Client: The target is an ArsR family transcriptional regulator from Cellvibrionales, possibly one domain of it: MNSFSAIADPTRRRIMESLAQGPLSSGEIAGLFQISAPAVSQHLKTLREAGLVQVRIEAQWRIYELDREGVDKLVAWVSMLGSSEMAGCDYRKHY

The starting nanobody, numbered sequentially like the target, is: DVQLQASGGGSVQAGGSLRLSCVASQNISSFIAIGWYRQVPGSQRERVALIMKGKIEYAGSVEGRFTISRDNAKNSIYLQMNNLKPEDSAVYYCRALLEEIYWGQGTQVTVSS

Consultant: Every structure and verdict here is computed, with designs judged by predicted interface scores instead of measured affinities.

Client: What do E57V and E100L do to the nanobody?

Consultant: The result is inferior by the score. In CDR2, valine still touches target W61 but cannot keep glutamate's hydrogen bond to it, while position 100 in CDR3 only grazes target Q21 either way. Framework R47 also shifts its salt bridge from target E28 to E58. Neither edit is tested alone.

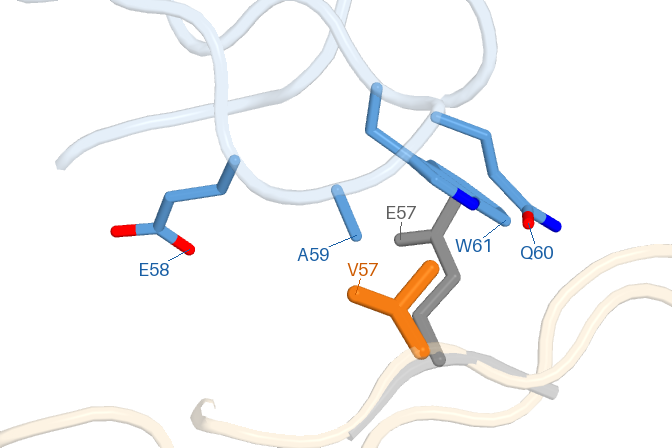
E57V near target E58, Q60 and W61, with the old binder overlaid on the new pose; old side chains are gray, new ones orange and target residues blue. These views use one predicted model apiece and draw its polar contacts as dashes; the text goes by what most predictions agree on, which may be fewer bonds.

Client: How about Y58V, R95M and L97I?

Consultant: They are far inferior by the score, with no reliable binding arrangement predicted. Originally, binder Y58 makes a backbone hydrogen bond to target Q60, while CDR3's R95 pairs with target E28 and L97 lies against target L24 and E28. Methionine cannot form that salt bridge, a plausible cause.

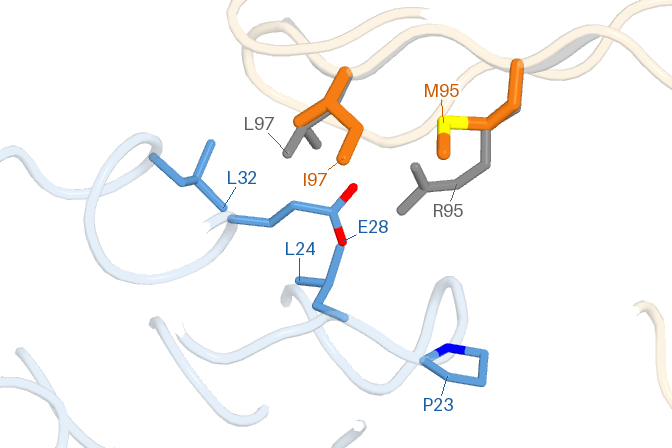
L97I and R95M on the earlier pose, near target L24 and E28.

Client: And E57W with E100K?

Consultant: By the score, this pair is far inferior, and its placement is uncertain. Binder E100 contributes little contact, so I suspect the bulky tryptophan, which replaces a hydrogen-bonding partner of target W61.

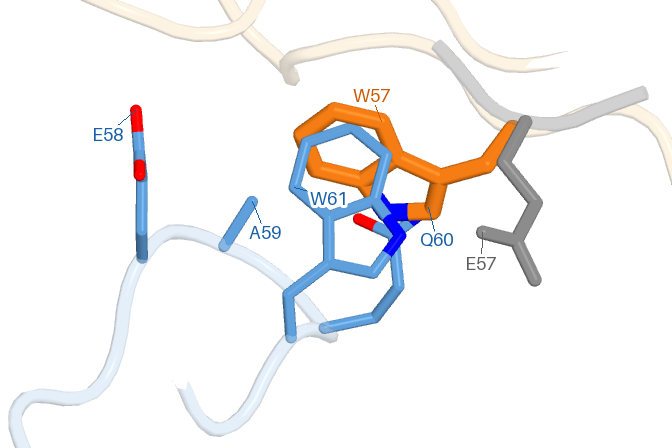
E57W on the earlier pose, near target Q60 and W61.

Client: What follows from R95K and I101L?

Consultant: A far inferior score, with no dependable pose. Lysine keeps the charge but may not reproduce arginine's reach toward target E28. Leucine also reshapes a CDR3 side chain that rests on target Q21, G22 and L24, so either edit could matter.

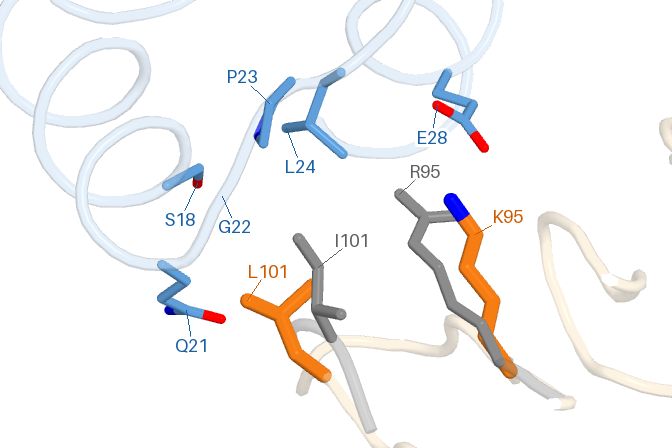
I101L and R95K on the earlier pose, near target Q21, L24 and E28.

Client: What about I32V and A33S in CDR1?

Consultant: This step is superior by the score and becomes the current lead. The smaller valine keeps isoleucine's contacts with target G31 and L32 and adds E28. Where alanine only touches target E28, serine also donates a hydrogen bond. A small hydroxyl seems to suit that carboxylate, though the edits share the credit.

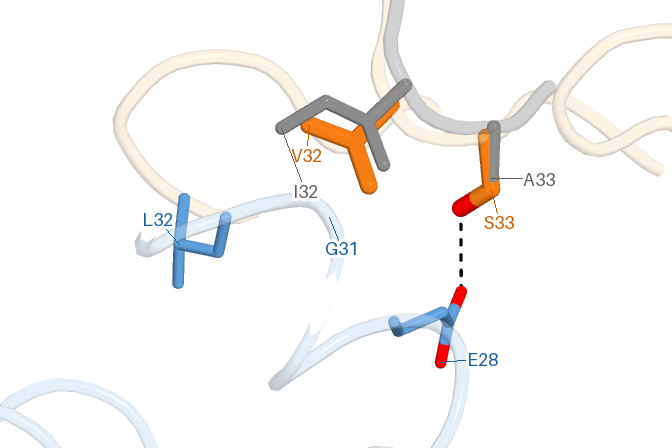
I32V and A33S beside target E28, G31 and L32.

Client: From there, S33H, E57V and R95N?

Consultant: They prove far inferior by the score, and the model cannot settle the complex. The edits replace binder S33 and R95, both polar partners of target E28, and remove E57's hydrogen bond to target W61. Neutral asparagine cannot supply the salt bridge.

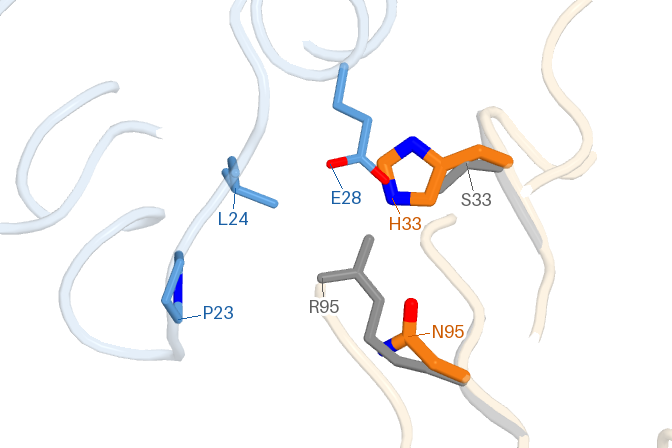
S33H and R95N on the earlier pose, near target P23, L24 and E28.

Client: How do S29D and E100R fare?

Consultant: The score rates them superior, so both join the current lead. Arginine rests against target Q21, where glutamate has no lasting contact in the previous lead; its longer side chain may help. CDR1 position 29 makes no consistent contact before or after, so contacts reveal no role for it.

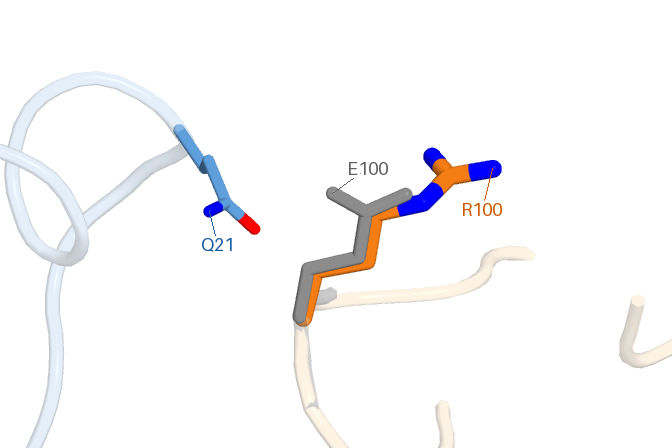
E100R beside target Q21.

Client: Then S33N and L97T?

Consultant: That variant is far inferior by the score and lacks a trustworthy pose. Binder L97 covers target L24, E28 and L32, and threonine offers less nonpolar surface. Asparagine can donate hydrogen bonds, but may fit target E28 less neatly than serine.

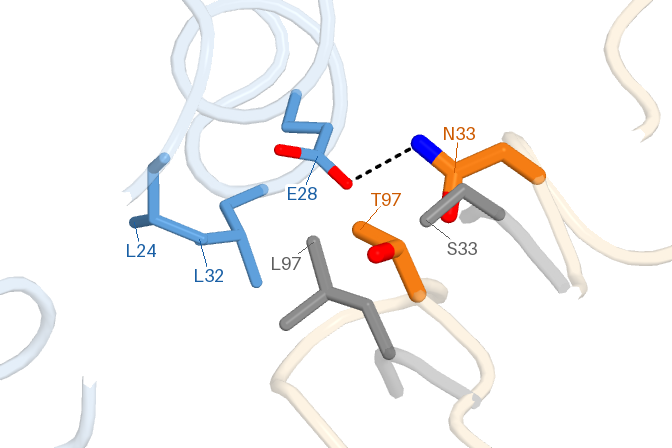
L97T and S33N near target L24, E28 and L32.

Client: What happens with E57S and I101A?

Consultant: They are about level by the score, so the current lead stays. Serine keeps the hydrogen bond to target W61 and also touches Q60. Alanine gives up isoleucine's contacts with target Q21, G22 and L24, and binder R95 loses a hydrogen bond to the target P23 backbone. Either those contacts are dispensable or serine compensates.

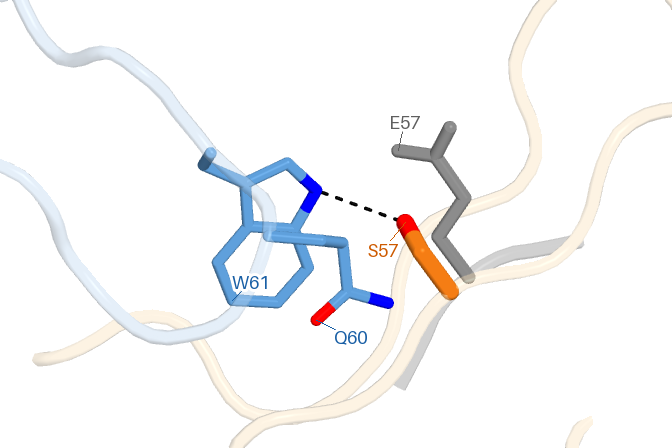
E57S beside target Q60 and W61.

Client: And Y58S with R95T?

Consultant: The score marks them far inferior, and no convincing complex emerges. Threonine is too short and uncharged to replace arginine's links to target E28 and P23. Binder Y58 bonds to target Q60 through backbone, which serine could retain, although losing the ring may matter.

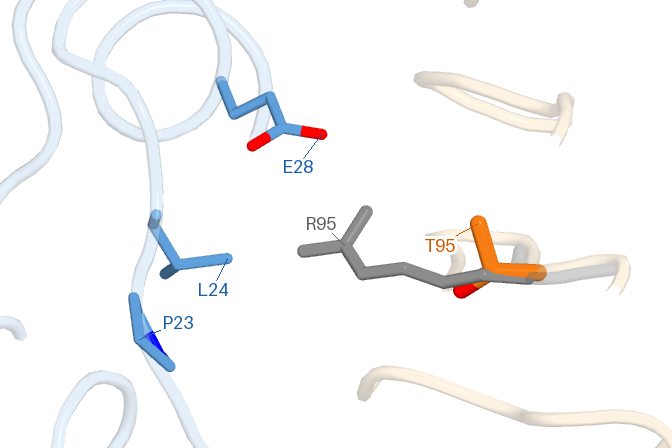
R95T on the earlier pose, near target P23, L24 and E28.

Client: What about M52Q and R100Y?

Consultant: The score is essentially unchanged, and neither is kept. In CDR2, methionine touches target G27 and E28; glutamine keeps the E28 contact and hydrogen-bonds to the G27 backbone. Tyrosine leans on target Q21 as arginine does. Both sites appear tolerant, and an extra hydrogen bond need not bring a gain.

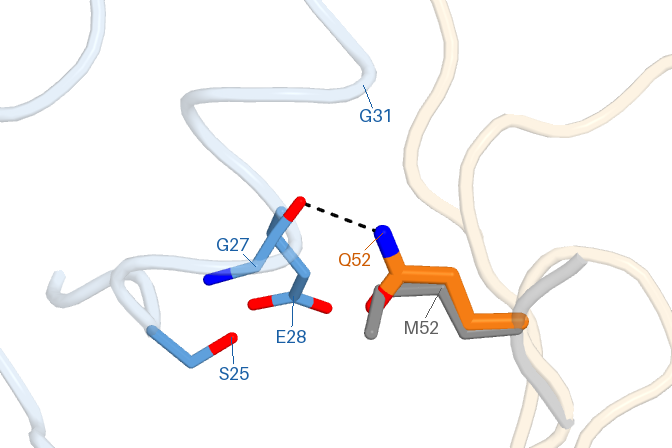
M52Q beside target G27 and E28.

Client: Suppose the binder takes A59W and L97Y?

Consultant: It becomes far inferior by the score, with no secure placement. Binder A59 only brushes target A59 and W61, while L97 fits against target L24, E28 and L32. Large rings could crowd either site.

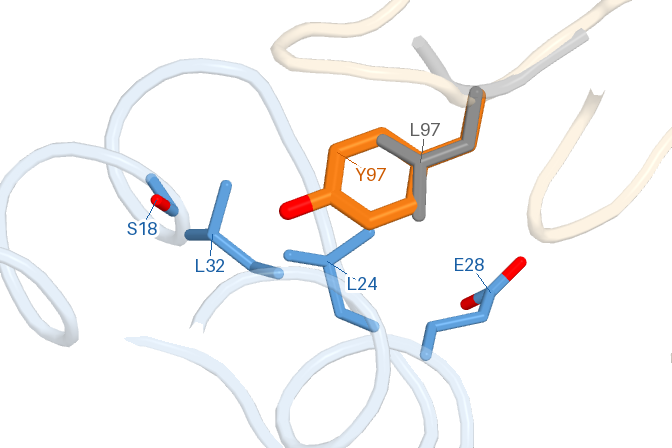
L97Y near target L24, E28 and L32.

Client: How do M52V, K55R and E57D compare?

Consultant: These CDR2 edits are superior by the score and enter the current lead. Valine keeps the contacts with target G27 and E28. Aspartate touches target Q60 and W61 without glutamate's hydrogen bond, so that bond appears optional. Position 55 stays out of regular contact.

Binder R47 trades its salt bridge with target E28 for one with E58, nears the like-charged target R56, and hydrogen-bonds to the target P23 backbone as binder R95 lets go of it. No single change clearly explains the gain.

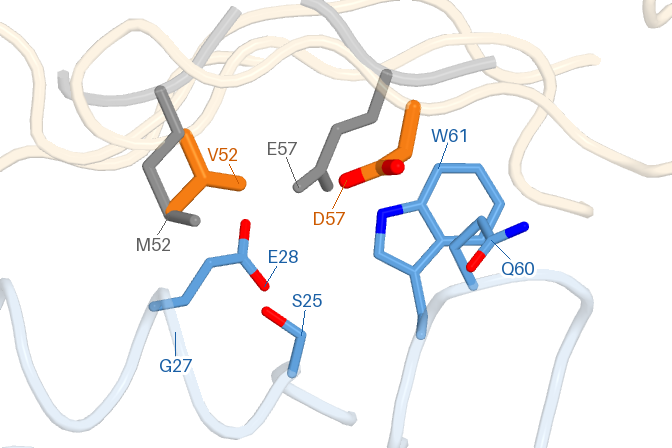
M52V and E57D beside target G27, E28, Q60 and W61.

Client: What of D57Y and E99L?

Consultant: Together they are far inferior by the score. Tyrosine keeps contact with target W61 but loses Q60. The faint touch of CDR3 position 99 moves from target L32 to Q21, and binder K53 gains contact with target G31. These modest shifts hardly explain so large a drop.

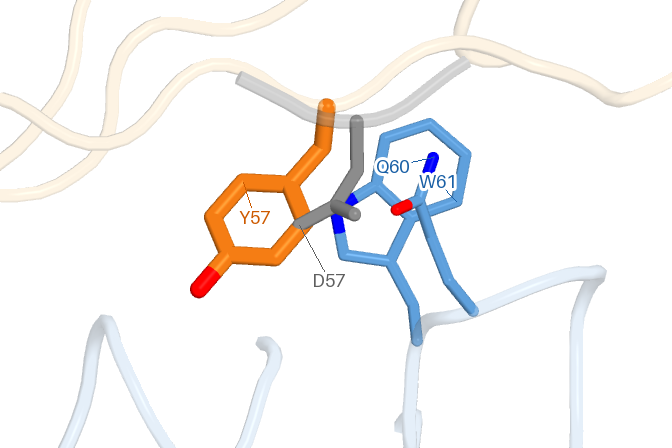
D57Y beside target Q60 and W61.

Client: And V32F with Y58W?

Consultant: Far inferior is the score's verdict, with the pose unresolved. Binder V32 nestles against target E28, G31 and L32, where phenylalanine may be too large. Binder Y58 now only skims target A59 and W61, but tryptophan could also disturb the fit.

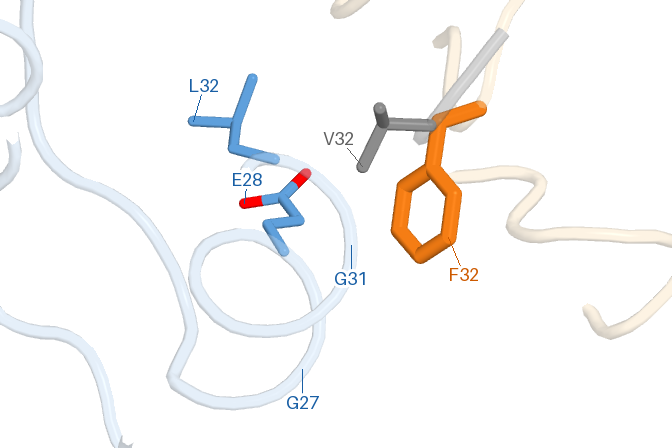
V32F near target E28, G31 and L32.

Client: What do S33R, R95N and L97I give?

Consultant: A design far inferior by the score, which cannot be placed reliably. All three positions contact target E28 in the current lead. Arginine at 33 evidently does not make up for the other changes, perhaps because it crowds serine's site.

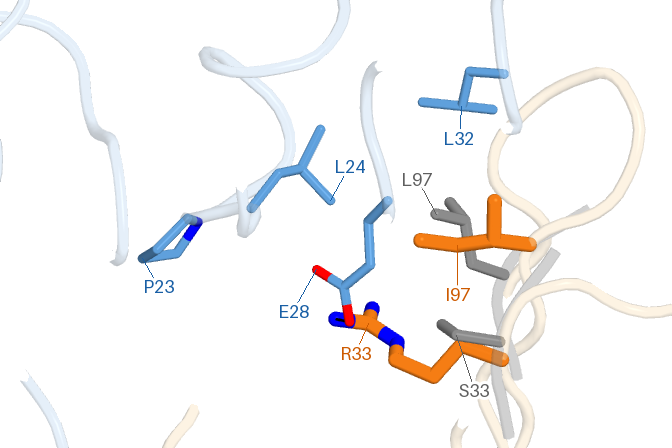
L97I and S33R near target L24, E28 and L32.

Client: Which design is best overall, and what does this target want?

Consultant: The best carries S29D, I32V, A33S, M52V, K55R, E57D and E100R. It is far superior to the start by the score, with a confidently predicted interface: DVQLQASGGGSVQAGGSLRLSCVASQNIDSFVSIGWYRQVPGSQRERVALIVKGRIDYAGSVEGRFTISRDNAKNSIYLQMNNLKPEDSAVYYCRALLERIYWGQGTQVTVSS

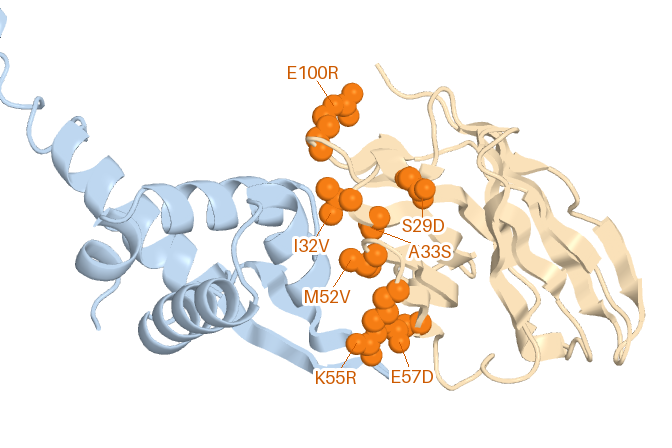
The final complex, with the target pale blue, the binder pale orange and changed side chains as orange spheres.

Consultant: The predictions favor surrounding target E28 with binder R95 for a salt bridge, a small hydroxyl at 33, and compact aliphatic residues at 32 and 52. Binder L97 covers target L24 and L32. Around target W61, they favor keeping binder R47 and L50, with a modestly sized polar residue at 57. Binder positions 100 and 101, near target Q21, look more forgiving.

They argue against replacing binder R95 or L97, enlarging 32 or 33, and putting valine or aromatic rings at 57. Each warning rests on combined edits, so the individual causes remain inferences.